Student: The target is a glutaredoxin family protein from Euzebya.

Target sequence: MSHVRVYTRTGCHLCEDAIAIVGRLAGPPHTVELVDIDADPAITDEYTIRVPVVEVDGEEVAQYQVNEAVLAGALGA

Starting nanobody, numbered sequentially: QVQLVETGGGSVQAGDSLTLSCAASERDLNILLMGWYRQVPGKEREPVAALFVDGGRTNYADSVEGRFTISRDNAKNTMYLRMSSLKPEDTAVYYCAAGVRVSPATSELYWGQGTQVTVSS

This is the structural model for those sequences.
Amino acid sequence: MSHVRVYTRTGCHLCEDAIAIVGRLAGPPHTVELVDIDADPAITDEYTIRVPVVEVDGEEVAQYQVNEAVLAGALGA
Amino acid sequence: QVQLVETGGGSVQAGDSLTLSCAASERDLNILLMGWYRQVPGKEREPVAALFVDGGRTNYADSVEGRFTISRDNAKNTMYLRMSSLKPEDTAVYYCAAGVRVSPATSELYWGQGTQVTVSS
Repeated sequence: MSHVRVYTRTGCHLCEDAIAIVGRLAGPPHTVELVDIDADPAITDEYTIRVPVVEVDGEEVAQYQVNEAVLAGALGA
Repeated sequence: QVQLVETGGGSVQAGDSLTLSCAASERDLNILLMGWYRQVPGKEREPVAALFVDGGRTNYADSVEGRFTISRDNAKNTMYLRMSSLKPEDTAVYYCAAGVRVSPATSELYWGQGTQVTVSS
């Protein structure tokens, strides 16, 4: 069981694509948290040019486009 | 503790239409995105359709584009997947998913338990 975090913002097409892949690979019992970078000023500047960023258990595994094999490996394959 | 419940699954014949519904357990949820996934036994689930609420954007798998429509009823916190021109390859368990705000900056994905759709040739 892993915890996946996706840094995202509204209107981001790449973020939508990343969320779809994450939803496919990280279903139960894994958990998924989506972080709106515009709702947390502490991270907005860092992530504005970086979203989407996908982390598995705190380790970044993807940025912009999600490689499914890499994500699957990080989830314990 | 958000619960999603899918309804509307069943057995139909190729060419038929079917509408799936997904209702959330609570009416005042701050839902930011909605989606439908499907899974054939022995295979990984695949995305079917997504709706990003604030942007109004929809996204469909190539295999269903033009045949399926995702929508929501704001008043009832319910979402739908209208499926037309159904094919045997659409046979799967369909899951709804919702991203629900749980803190000022974060949302969590919640999943329903799934509803079976069977399309006979």

Tutor: Every structure and effect on binding discussed here is a computed prediction, not a measurement.

Student: What happens with p.Ala105Ser and p.Ser107Val, both in the binder's CDR3?

Tutor: They bring a large predicted loss. In the starting design, Ala105 and Ser107 form backbone hydrogen bonds with the target's strand residues Asp36 and Leu34, and Ala105 also rests against Ala39. The mutant cannot be placed reliably on the target. The strand pairing may be disturbed, but either mutation could be responsible.

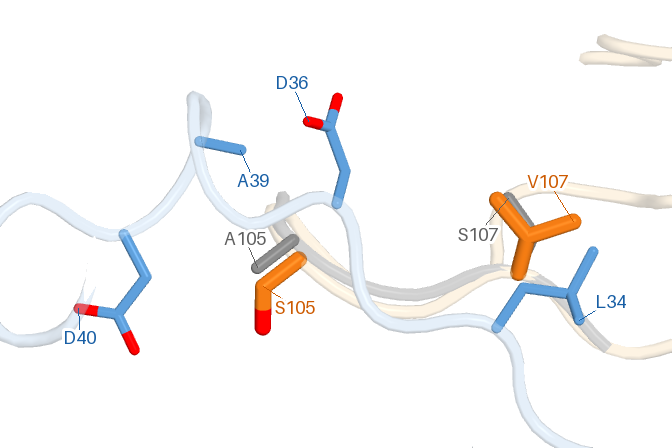
The mutations p.Ala105Ser and p.Ser107Val near Leu34, Asp36 and Ala39, with old side chains gray, new ones orange and target residues blue. Throughout, dashed lines are the polar contacts of just the one model drawn; a bond that most other predictions lack is treated as absent in the text.

Student: And p.Ser107Pro alone?

Tutor: The predicted loss is large, and the binding arrangement becomes uncertain. Proline has no amide hydrogen to donate and restricts the backbone, so it probably suits the pairing with target Leu34 poorly.

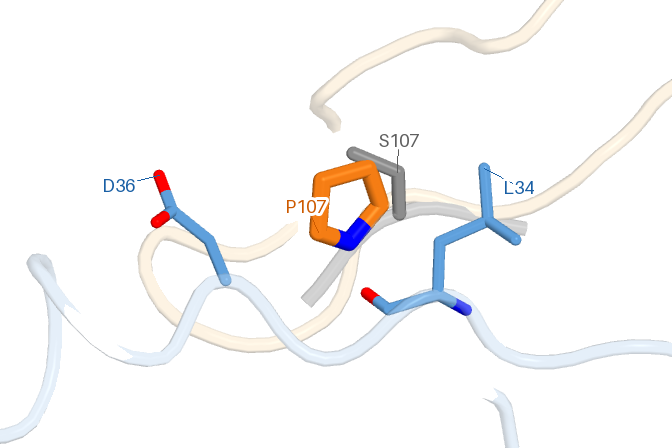
The mutation p.Ser107Pro beside target Leu34 and Asp36.

Student: What about p.Phe52Leu in CDR2?

Tutor: That gives a large predicted loss. Phe52 lies against Glu16 on a target helix, whereas the leucine mutant has no dependable placement. Leucine is still hydrophobic, so the ring's size or flat shape seems to matter.

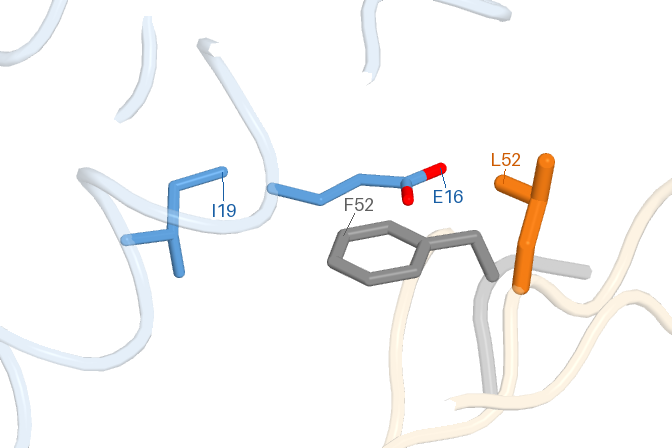
The mutation p.Phe52Leu, overlaid on the earlier pose, near target Glu16 and Ile19.

Student: How does p.Phe52Asn fare together with p.Asp54Asn?

Tutor: The pair produces a large predicted loss. The original residues touch target Glu16 and Thr10 respectively, and the mutant's position is unresolved. Trading the ring for a small polar group could be enough, though the effect of neutralizing Asp54 cannot be separated.

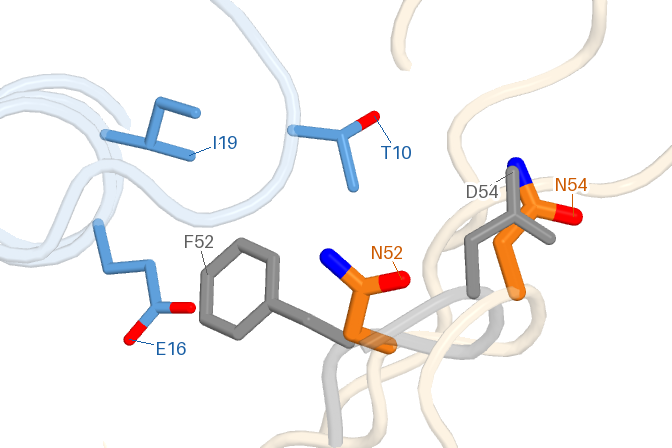
The mutations p.Phe52Asn and p.Asp54Asn near target Thr10, Glu16 and Ile19.

Student: What comes of p.Leu33Phe in CDR1 with p.Ser107Asp?

Tutor: A large predicted loss. Both original residues meet target Leu34, Leu33 by packing and Ser107 through its backbone. With no trustworthy model of the mutant complex, the added bulk and the added charge both remain suspects.

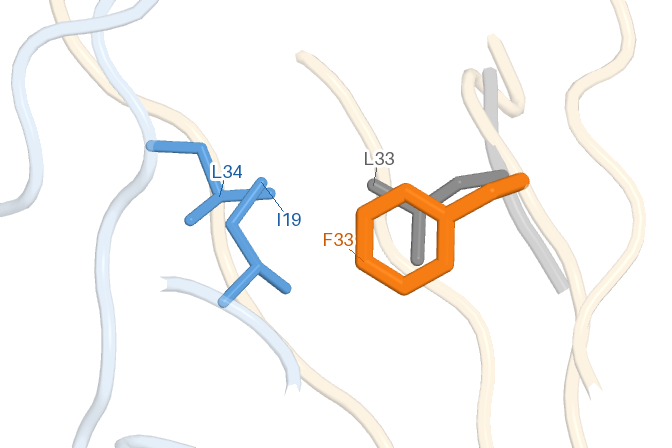
The mutation p.Leu33Phe, overlaid on the earlier pose, near target Ile19 and Leu34.

Student: And p.Phe52Val?

Tutor: Valine leads to a large predicted loss. The ring that met target Glu16 is gone, and no clear binding mode emerges. As with leucine, a smaller aliphatic group apparently cannot replace it. The starting design is still the running best.

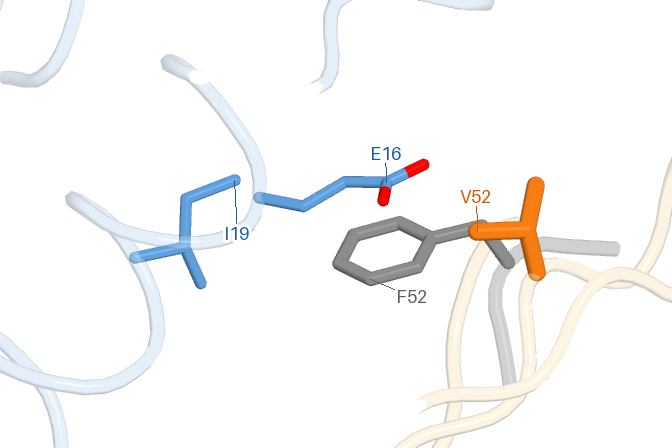
The mutation p.Phe52Val, overlaid on the earlier pose, near target Glu16 and Ile19.

Student: What do p.Leu33Tyr and p.Thr106Ile do?

Tutor: They yield a predicted gain and become the running best. Position 33 shifts its contact from target Leu34 to Ile19, while Ile106 lies against Glu33 and Val35, as threonine did. Binder Phe52 now reaches Ile19 too, Ala105 leaves Ala39, and Glu108 nears the target's like-charged Glu33. Better hydrophobic coverage of Ile19 or Val35 may explain the gain, but neither mutation can take sole credit.

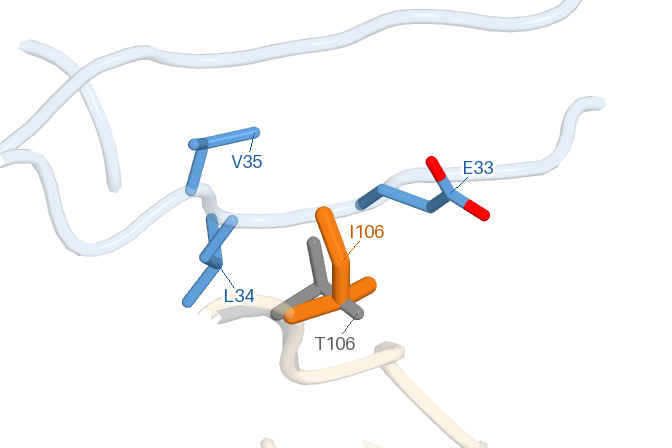
The mutation p.Thr106Ile beside target Glu33, Leu34 and Val35.

Student: On that background, what about p.Leu32Tyr in CDR1?

Tutor: It is a predicted gain, so it is carried forward. Leu32 had no consistent contact, while tyrosine reaches target Thr8 and Leu34. A salt bridge also appears between binder Arg101 and target Asp36. The ring may help directly or by settling the neighboring loops.

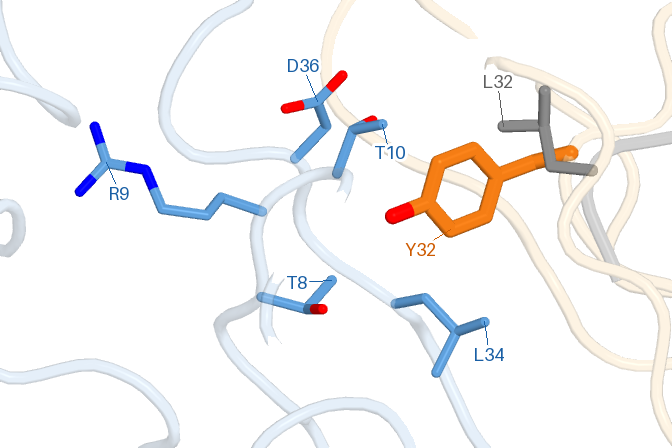
The mutation p.Leu32Tyr near target Thr8, Leu34 and Asp36.

Student: Suppose that position changes again, with p.Tyr32His?

Tutor: Predicted binding is essentially unchanged, and the running best keeps tyrosine. Histidine does not maintain the contacts with target Thr8 and Leu34, so those alone are unlikely to explain tyrosine's advantage over leucine. Either ring might support the loop's shape.

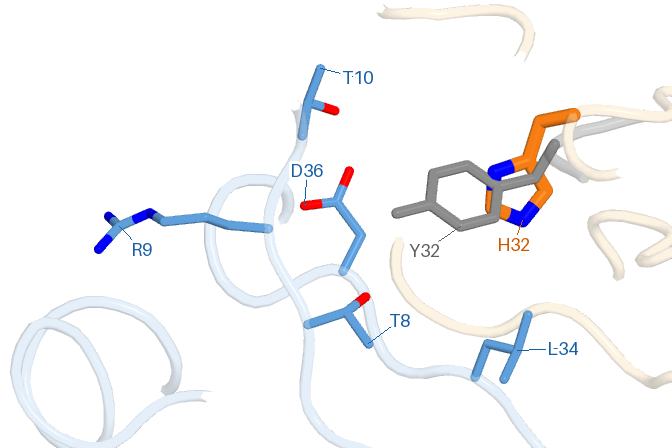
The mutation p.Tyr32His near target Thr8, Leu34 and Asp36.

Student: What is the effect of p.Asn59Asp in CDR2?

Tutor: It causes a large predicted loss. Asn59 hydrogen-bonds to target Glu16. Aspartate lacks the donor amide and instead sits near the target's Asp17. The shape hardly changes, so the likely cause is exchanging a hydrogen bond for repulsion on this acidic stretch of helix.

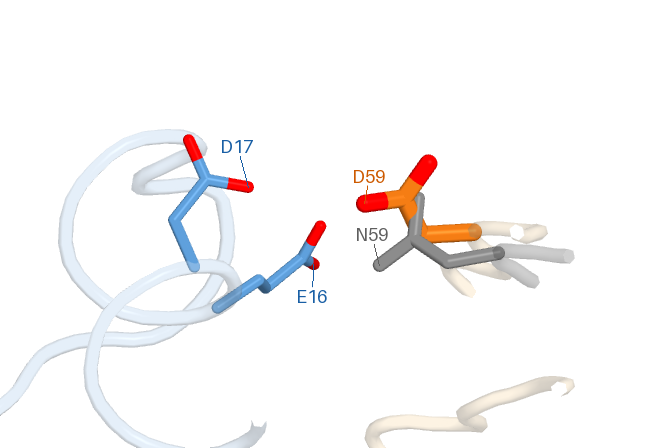
The mutation p.Asn59Asp beside target Glu16 and Asp17.

Student: How about p.Phe52Leu, p.Asp54Gly and p.Leu109Pro together?

Tutor: A large loss is predicted, with no reliable docking. In the running best, Phe52 covers target Glu16 and Ile19, Asp54 only grazes Thr10, and Leu109 in CDR3 meets Val32 through both packing and backbone hydrogen bonding. Proline could disrupt that pairing, but p.Phe52Leu was already costly alone.

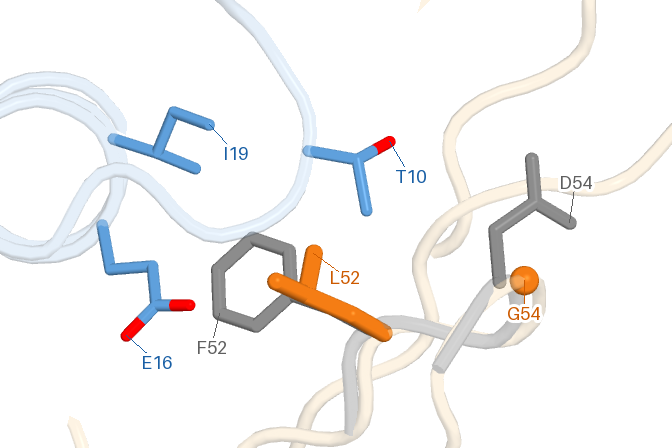
The mutations p.Phe52Leu and p.Asp54Gly, overlaid on the earlier pose, near target Thr10, Glu16 and Ile19.

Student: And p.Met34Asn in the binder's CDR1?

Tutor: This one shows a predicted gain and joins the running best. Neither methionine nor asparagine has a lasting contact with the target, so the contacts do not explain it. An indirect effect on the loop is possible.

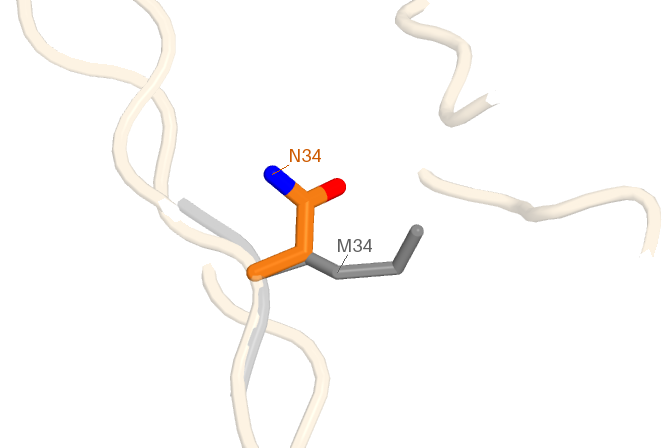
The mutation p.Met34Asn, with no target residue close enough to be drawn.

Student: What follows from p.Phe52Leu, p.Asp54Tyr and p.Ser107Gly?

Tutor: The result is a large predicted loss, and the complex is poorly defined. Removing Asp54 might ease repulsion from target Asp36. However, the mutant also gives up the ring against Glu16 and Ile19, and puts flexible glycine where the backbone pairs with Leu34. Their separate effects are unknown.

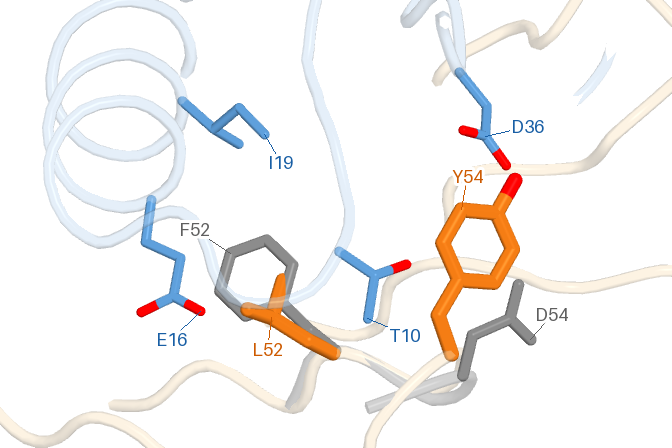
The mutations p.Phe52Leu and p.Asp54Tyr, overlaid on the earlier pose, near target Thr10, Glu16, Ile19 and Asp36.

Student: What about p.Arg57Trp in CDR2 with p.Ser107Tyr?

Tutor: Together they give a large predicted loss. Arg57 lies along target Gly11, His13 and Glu16, hydrogen-bonding to His13 and forming a salt bridge with Glu16. Tryptophan merely brushes Glu16. Tyr107 keeps the backbone bond to Leu34, but target Asp36 loses its salt bridge with Arg101 and its proximity to Asp54. Losing arginine's polar network is a plausible cause, although tyrosine may contribute.

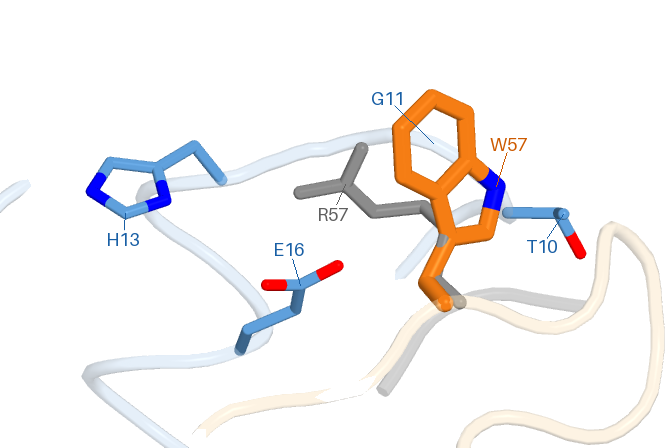
The mutation p.Arg57Trp near target Gly11, His13 and Glu16.

Student: How does the binder respond to p.Tyr33Met?

Tutor: With a predicted loss, so tyrosine stays. In the running best, Tyr33 contacts both Ile19 and Leu34 of the target, and methionine only skims them. Elsewhere, binder Tyr37 gains a hydrogen bond to the Ala20 backbone, Ala105 returns to Ala39, and Asp54 moves away from Asp36, while Glu44 nears the like-charged Glu68. The broad ring probably fills the space between helix and strand better than a slender chain.

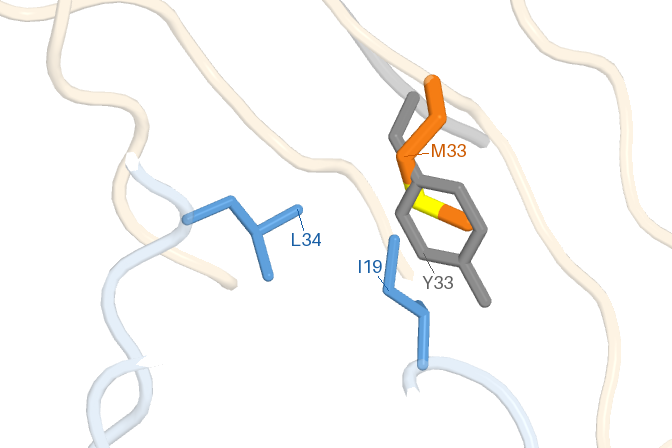
The mutation p.Tyr33Met near target Ile19 and Leu34.

Student: And p.Leu29Val, p.Gly55Asp and p.Gly99Ala, one in each CDR?

Tutor: The trio earns a predicted gain and becomes the running best. Position 29 has no regular target contact either way. Gly55 hardly reached target Thr10, whereas Asp55 rests on it and hydrogen-bonds to the Gly11 backbone, despite sitting near acidic Glu16. Ala99 adds a contact with Leu34 that glycine lacked. Ile106 also picks up contact with Val35, while Tyr33 leaves Leu34 and Arg57 leaves Gly11. The new hydrogen bond and methyl group may both help, but no mutant separates them.

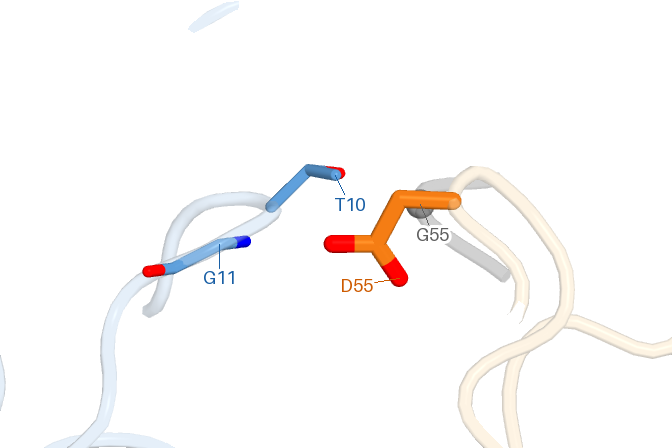
The mutation p.Gly55Asp beside target Thr10 and Gly11.

Student: What does p.Glu108Val in CDR3 do?

Tutor: It makes no appreciable difference to predicted binding and is not carried forward. Glu108 sits near the target's like-charged Glu33, while valine only lightly touches Val32 and Glu33. That repulsion appears to cost little, perhaps because water screens it.

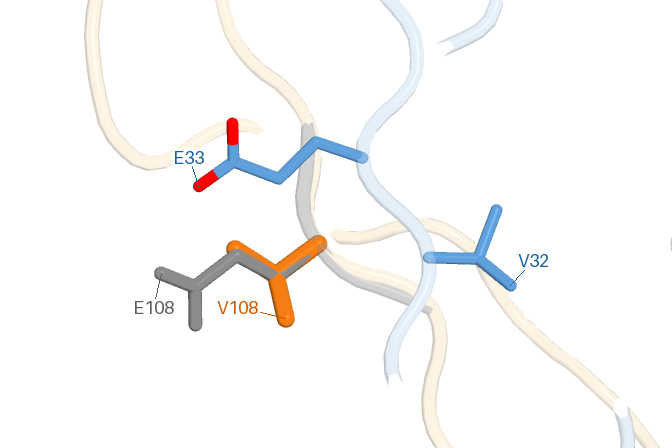
The mutation p.Glu108Val near target Val32 and Glu33.

Student: Which design is best overall?

Tutor: The one carrying p.Leu29Val, p.Leu32Tyr, p.Leu33Tyr, p.Met34Asn, p.Gly55Asp, p.Gly99Ala and p.Thr106Ile. It shows a large predicted gain over the start, with a confidently modelled interface.

Final sequence: QVQLVETGGGSVQAGDSLTLSCAASERDVNIYYNGWYRQVPGKEREPVAALFVDDGRTNYADSVEGRFTISRDNAKNTMYLRMSSLKPEDTAVYYCAAAVRVSPAISELYWGQGTQVTVSS

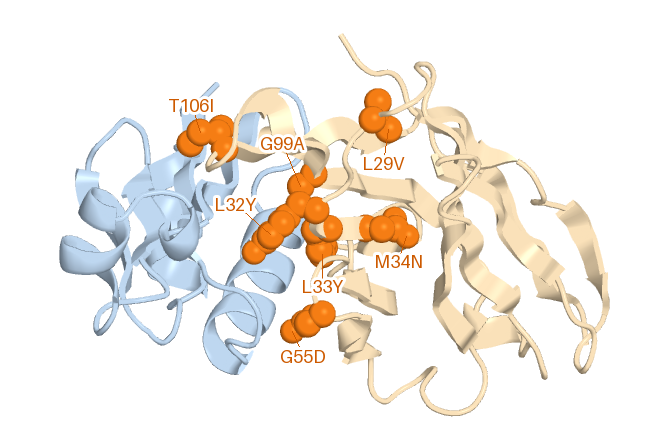
The whole final complex, with the target pale blue, the binder pale orange and side chains that differ from the start as orange spheres.

Student: So what does this target want from a binder?

Tutor: The predictions favor a CDR3 whose backbone at 105, 107 and 109 pairs with target Asp36, Leu34 and Val32, with Ile106 over Val35 and Arg101 opposite Asp36. They favor aromatic rings at binder positions 33 and 52 against target Ile19, and tyrosine or histidine at 32. Target Glu16 is best met by a positive charge and a hydrogen bond donor, as Arg57 and Asn59 provide.

Asp55 against the target's Thr10 and Gly11, and Ala99 against its Leu34, are favored only as part of a group, while binder Asn34 helps for unclear reasons. Framework residues Tyr37, Glu44, Pro47 and Trp111 cover the region around target Gly23 and Arg24, though none is varied here.

The predictions argue against shrinking Phe52, putting methionine at 33, or placing an acid at 59, even though acids at 54, 55 and 108 are tolerated near like charges. Replacing Arg57 or Ser107 looks risky too: every mutant that does so shows a large predicted loss, although only proline at 107 is examined alone.